Researcher: The target is the ribonuclease VapC, from the Terrabacteria group: MLVLDANVVLPACASDDGFARFSGEPLAAPPLMWSEVMAALHLGLTRRIIDREGAELSLQRLEGCPISTRSPRSLRREAWRIADVLGMGRTYDAEYLALASLLGCRLVTLDGRLRRGADSLGFVIGPEELGR

The starting binder is a nanobody, numbered sequentially along its chain: EVQLVESGGGLVQPGGSLRLSCAASGSIFNKQPMAWYRQAPGKGRELVAGILTPDRLNYADSVKGRFTISRDNAKNTLYLQMNSLRPEDTAVYYCAFIAFEYSKGGVVEYWGQGTLVTVSS

This is the structural model for those sequences.
Amino acid sequence: MLVLDANVVLPACASDDGFARFSGEPLAAPPLMWSEVMAALHLGLTRRIIDREGAELSLQRLEGCPISTRSPRSLRREAWRIADVLGMGRTYDAEYLALASLLGCRLVTLDGRLRRGADSLGFVIGPEELGR
Amino acid sequence: EVQLVESGGGLVQPGGSLRLSCAASGSIFNKQPMAWYRQAPGKGRELVAGILTPDRLNYADSVKGRFTISRDNAKNTLYLQMNSLRPEDTAVYYCAFIAFEYSKGGVVEYWGQGTLVTVSS
């Protein structure tokens, strides 16, 4: 099982086989991930970085992607605890960390600052670290 | 924090070429939406080219076939190759980057300070 950060999901939705690299693993994300990928796609369209066809295709791939939404009862409290321990001012990143902690799995992220700041947790990886 | 620094602008004759670079500092660059915009004197800022993936590019009609956007994730650098330059391409060119910045409540845009391109005989 892997928890995916929104910054991993967004480029995966932009490619025909962008989720294939995860096919050996069940995929999970907190509810927040969906809202953030939607916001980035729509802003990209509004700013014309992404054309309308590309935005619609990416949205279709997001809607059909193999990610299970997970929101265990303790998610918010665990996110609060992790944010406190790591000195994080906001809890958004901590929701991803908390989900991976509660599921006993790794978080995949492209955010180098998050990877360094959460290194002590031992379960935060980049996509390049998948497999062996 | 993310900082974007553009370079490669200058004075060039019509028909000439320039290559703009945008160096990104900070923790997140790879595979996020990025773009070049330009602002001519007395005009609004307009898209020049956008990149989501190497297979998903968007160009303004006025630059199609002349300009090429690309990026090098290993160097954290966005490029704009500008060929067959025309006087109407004269503008300040800005790079921009959409990022997930949770300390600011979600999705944000980062902008460079711009580099001037002047196309004149």

Where does it sit?

Modeller: Its CDR3 reaches the target's acidic D5, E36 and D93, close to the basic R90 and R113. Other binder residues cover a largely nonpolar surface that includes target L10, A14, A40, L43 and I49. All structures and binding outcomes here are computed, with nothing measured.

Researcher: What does F29->R/F100->I do?

Modeller: Predicted binding is weaker than at the start. In CDR1, F29 has no stable contact, whereas arginine forms a salt bridge with target D111. In CDR3, the smaller I100 loses the ring's contacts with target N7 and L10. That loss may outweigh the new charge pair.

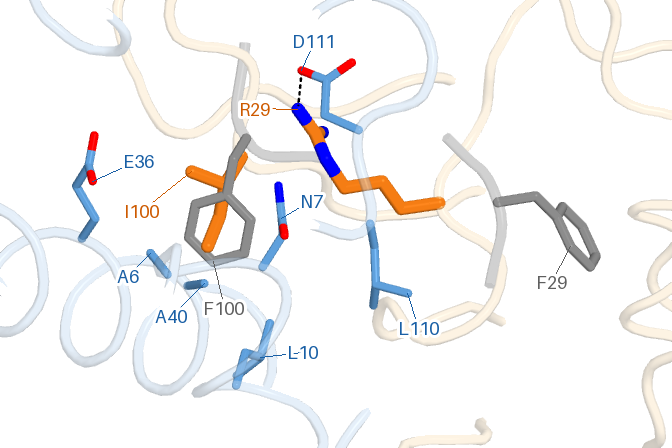
F100->I and F29->R near target N7, L10 and D111, with old side chains gray, new ones orange and target residues blue. In every panel, a dashed line is a polar contact in that particular model; some don't hold up in repeat predictions, and the text doesn't count them.

Researcher: And R56->D/G105->Q/V107->P?

Modeller: This is predicted to be very damaging. CDR2's R56 pairs with target D51, so aspartate turns attraction into likely repulsion. In CDR3, Q105 hydrogen-bonds to target Y92 and P107 adds target L43, but binder Y102 stops packing against target E36 and Y92.

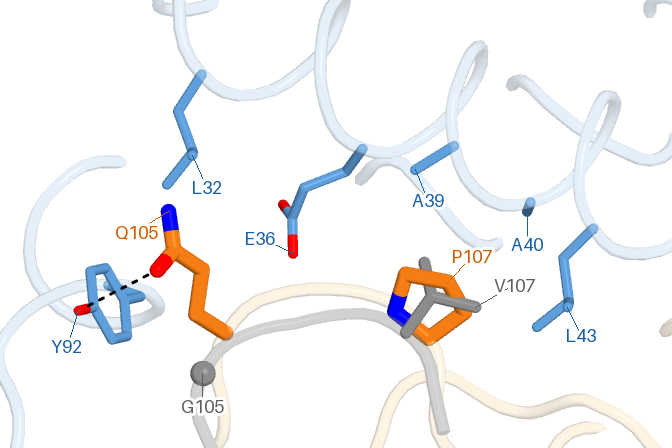
V107->P and G105->Q near target A39, A40, L43 and Y92.

Researcher: How does S27->E/I28->T/N58->K fare?

Modeller: Predicted binding is far weaker, with no reliable placement of the binder, so the new contacts are unknown. Originally, CDR1's S27 hydrogen-bonds to target D111, I28 rests against target N7 and L110, and CDR2's N58 bonds to the backbone of target R48. Glutamate near D111 might be repelled, but the cause is uncertain.

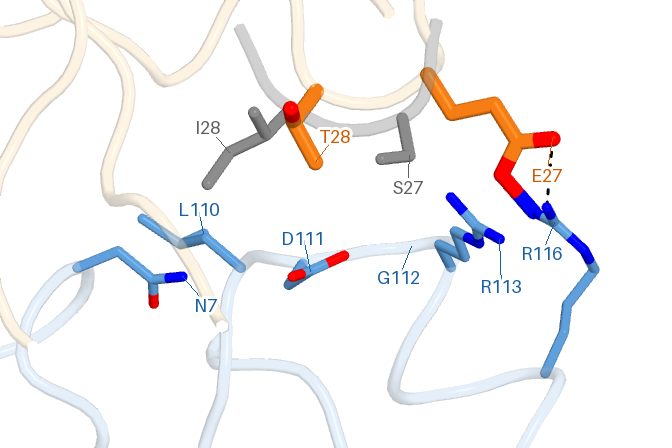
S27->E and I28->T near target N7, L110 and D111.

Researcher: What about I28->V/T53->D/S103->R?

Modeller: It is computed to be highly unfavorable, and the binder's position is again uncertain. The changes shorten I28, put a charge where CDR2's T53 meets target A14, and replace CDR3's S103, whose backbone bonds to target R90. Arginine might be unwelcome near target R90 and R113, though that is conjecture.

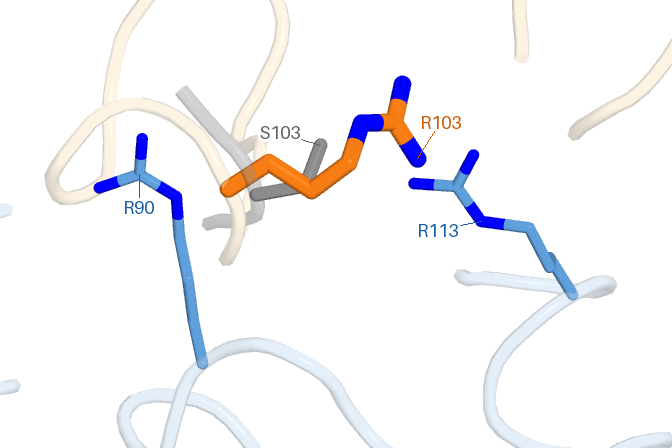
S103->R near target R90 and R113.

Researcher: What happens with F29->R/Y102->R?

Modeller: Predicted binding is stronger, making this the best design so far. In CDR3, Y102 hydrogen-bonds to target D5 and E36. Arginine forms salt bridges with both and with target D93, and hydrogen-bonds to target Y96. Since R29 here merely lies near the like-charged target R113, a positive charge in the acidic pocket is the likelier explanation.

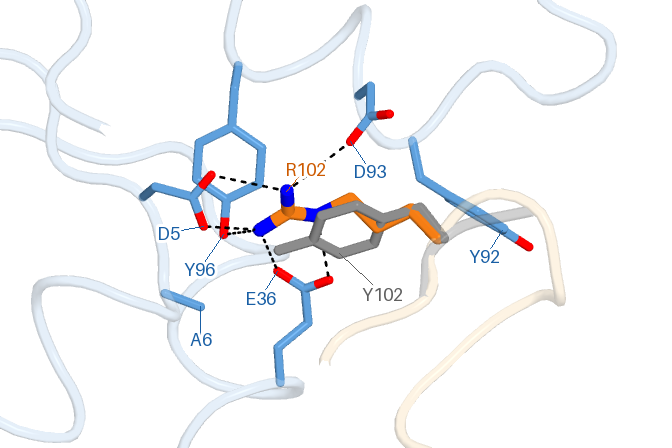
Y102->R among target D5, E36, D93 and Y96.

Researcher: On that background, what does S27->W/G105->S/V107->W give?

Modeller: Much weaker predicted binding. W27 rests on target D111 where serine now only grazes the surface, S105 hydrogen-bonds to target R90, and W107 trades target A39 for L43. Meanwhile, binder Q32, I98 and F100 lose contacts, suggesting that the bulky rings disturb the fit.

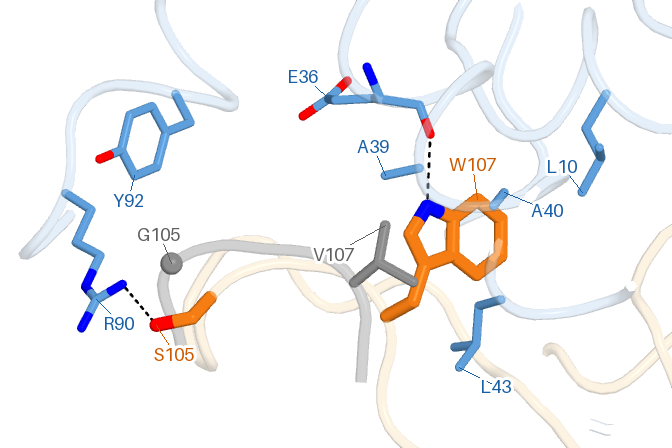
V107->W and G105->S near target A39, A40, L43 and R90.

Researcher: And P33->L/F100->I/E101->D?

Modeller: The combination is predicted to be advantageous and becomes the best design so far. In CDR1, L33 exchanges proline's contact with target L10 for A40 and I50, keeping I49, and binder N30 gains target N7 and D111. Yet I100 again loses target N7 and L10, and CDR3's shorter D101 gives up a salt bridge to target R113. CDR1 repacking may compensate, so I100's value may depend on its neighbors.

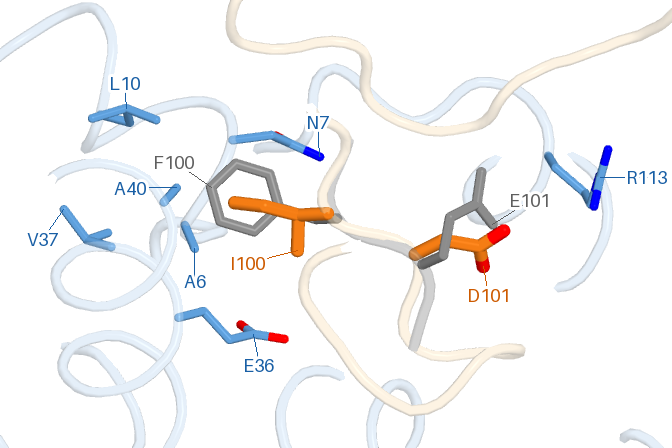
F100->I and E101->D near target N7, L10, A40 and R113.

Researcher: Where does K31->I/R56->N/S103->D lead?

Modeller: To stronger predicted binding, so it takes over as the best design so far. R56 by now sits near the like-charged target R61. Neutral asparagine removes that pairing and hydrogen-bonds to target S58 and the backbone of G54. D103 keeps the backbone bond to target R90 and adds a salt bridge to target R113, despite nearby target D93. Neither residue at CDR1's position 31 makes a lasting contact, so the other changes are likelier contributors.

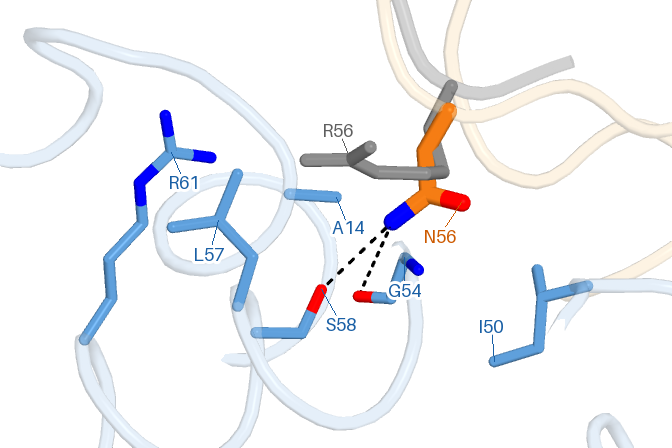
R56->N near target A14, G54, S58 and R61.

Researcher: How about N56->L/R102->K/G105->S?

Modeller: This is computed to be unfavorable. L56 packs against target A14, I50 and G54, but its side chain cannot hydrogen-bond as asparagine does. K102 keeps the salt bridges while losing the bond to target Y96, and S105 finds no stable partner. The missing hydrogen bonds may account for the decline.

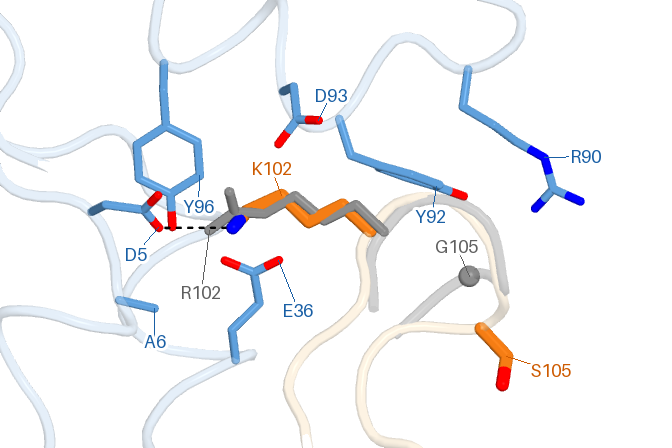
R102->K and G105->S near target D5, E36, R90, D93 and Y96.

Researcher: What does R29->Y/N58->V/V107->P do?

Modeller: Predicted binding weakens. In the best design so far, R29 forms salt bridges with target D93 and D111, whereas tyrosine keeps only the packing against target R113. V58 still touches target I50 and D51 but loses the bond to the backbone of target R48. P107 adds target L43, apparently too little to offset these losses.

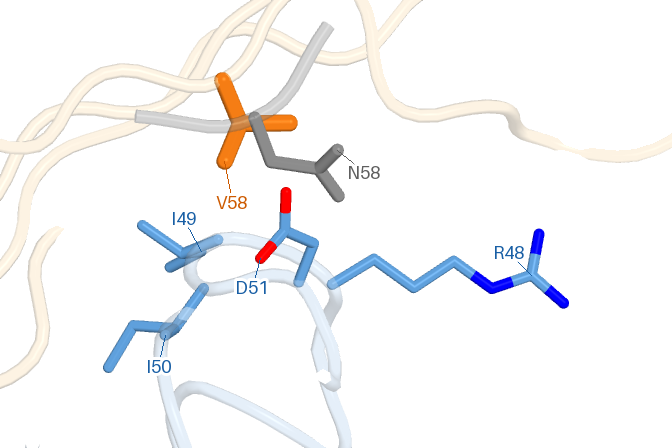
N58->V near target R48, I49, I50 and D51.

Researcher: And L33->P/I51->Y/G105->N?

Modeller: That variant is predicted to be severely damaging. Restoring proline loses target A40, and binder R29 loses its salt bridges, perhaps because CDR1 shifts. CDR2's position 51 only brushes target I49 with either side chain. N105 gains a hydrogen bond to target R90, which does not rescue the variant.

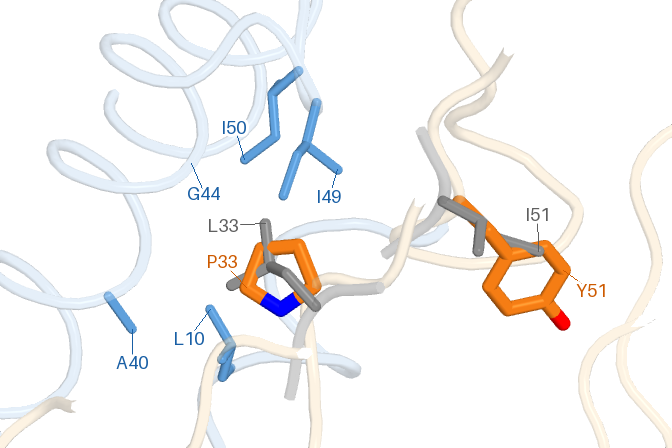
L33->P and I51->Y near target A40, I49 and I50.

Researcher: What comes of L52->F/I100->L/V107->I?

Modeller: It is predicted to be tolerated, with binding about level, and the best design so far stays. CDR2's F52 keeps leucine's contacts with target L10, A14 and I50 and adds L41. L100 loses target A40, while I107 covers the same target alanines as valine. All remain hydrophobic, and gains and losses may cancel.

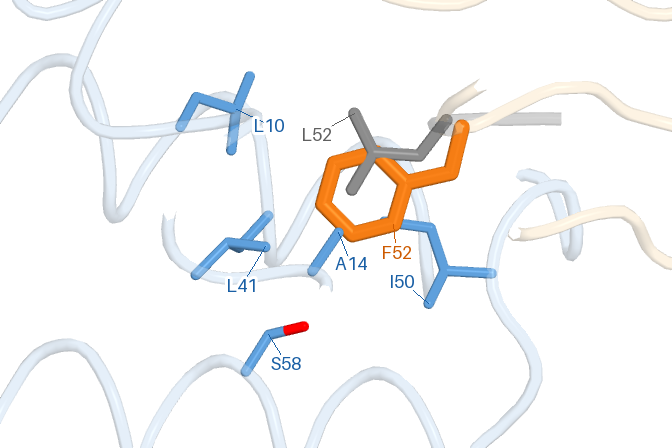
L52->F near target L10, A14, L41 and I50.

Researcher: What about R29->A/R102->K/D103->Y?

Modeller: Predicted binding is far weaker. Alanine cannot replace R29's salt bridges to target D93 and D111. Y103 lies against target R113 without aspartate's charge pairing, and K102 again lacks the bond to target Y96. Lysine keeps its salt bridges, so the charges lost at 29 and 103 may matter more.

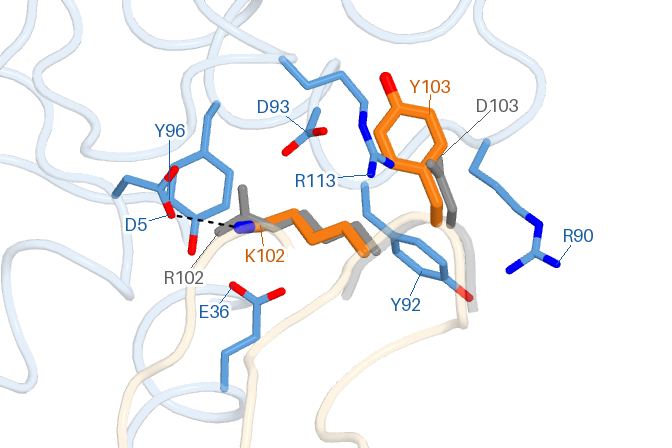
R102->K and D103->Y near target D5, E36, D93, Y96 and R113.

Researcher: How does R29->I/G50->F/N58->L fare?

Modeller: It is computed to be strongly unfavorable. I29 loses the salt bridges, L58 loses the bond to the backbone of target R48, and binder N30 no longer hydrogen-bonds to target N7 and D111. In CDR2, F50 packs against target I49 and I50 where glycine hardly reaches, but that seems a poor exchange for the polar contacts.

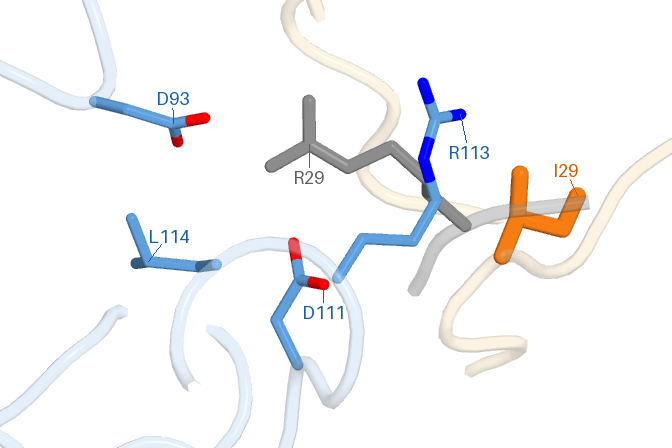
R29->I near target D93, D111 and R113.

Researcher: And R29->M/D55->R/R102->D?

Modeller: Predicted binding is much weaker. D102 places a negative charge among target D5, E36 and D93, replacing salt bridges with likely repulsion. M29 keeps only the packing against target R113. CDR2's D55 skims target A14, S15 and D16, while arginine there makes no stable contact.

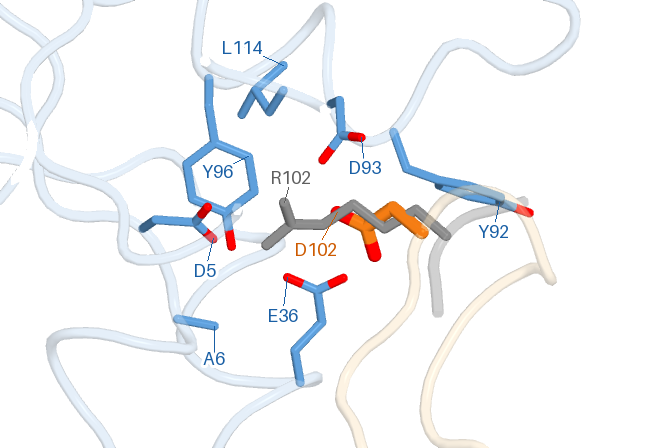
R102->D among target D5, E36, D93 and Y96.

Researcher: Which design is best overall?

Modeller: The one carrying F29->R/K31->I/P33->L/R56->N/F100->I/E101->D/Y102->R/S103->D. Its modelled interface is confident, and its predicted binding is far stronger than at the start.

Its sequence is: EVQLVESGGGLVQPGGSLRLSCAASGSIRNIQLMAWYRQAPGKGRELVAGILTPDNLNYADSVKGRFTISRDNAKNTLYLQMNSLRPEDTAVYYCAFIAIDRDKGGVVEYWGQGTLVTVSS

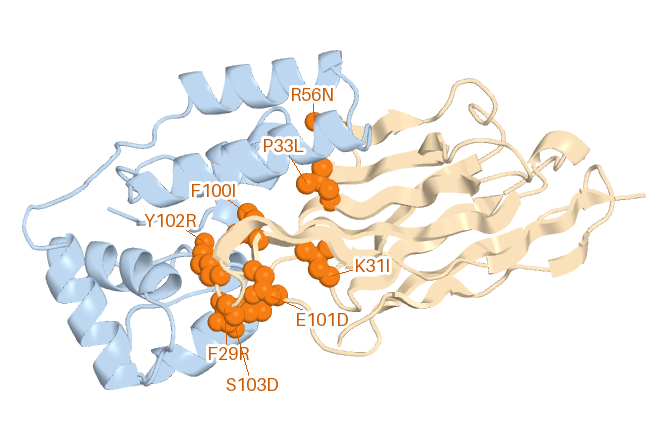
The whole final complex, with the target pale blue, the binder pale orange and side chains that differ from the start as orange spheres.

Researcher: What does this target want from a binder?

Modeller: The predictions favor matched charges beside a hydrophobic patch, though no variant isolates a single change. Arginine suits binder position 102, facing target D5, E36 and D93. It also suits 29 when it can reach target D93 and D111. Aspartate at 103 pairs with target R113, and glutamate at 109 with target R47.

Asparagines at binder positions 30, 56 and 58 supply hydrogen bonds. Hydrophobic side chains at 33, 52, 98, 100 and 107 cover the surface around target L10, A14, A40, L43 and I49, with some latitude at 52, 100 and 107.

The predictions argue against acid at 102 or 56, removing the charge at 29, and trading hydrogen bonds at 56 or 58 for nonpolar packing. Every variant replacing binder S27, I28 or G105 also has weaker predicted binding, although accompanying changes may be responsible.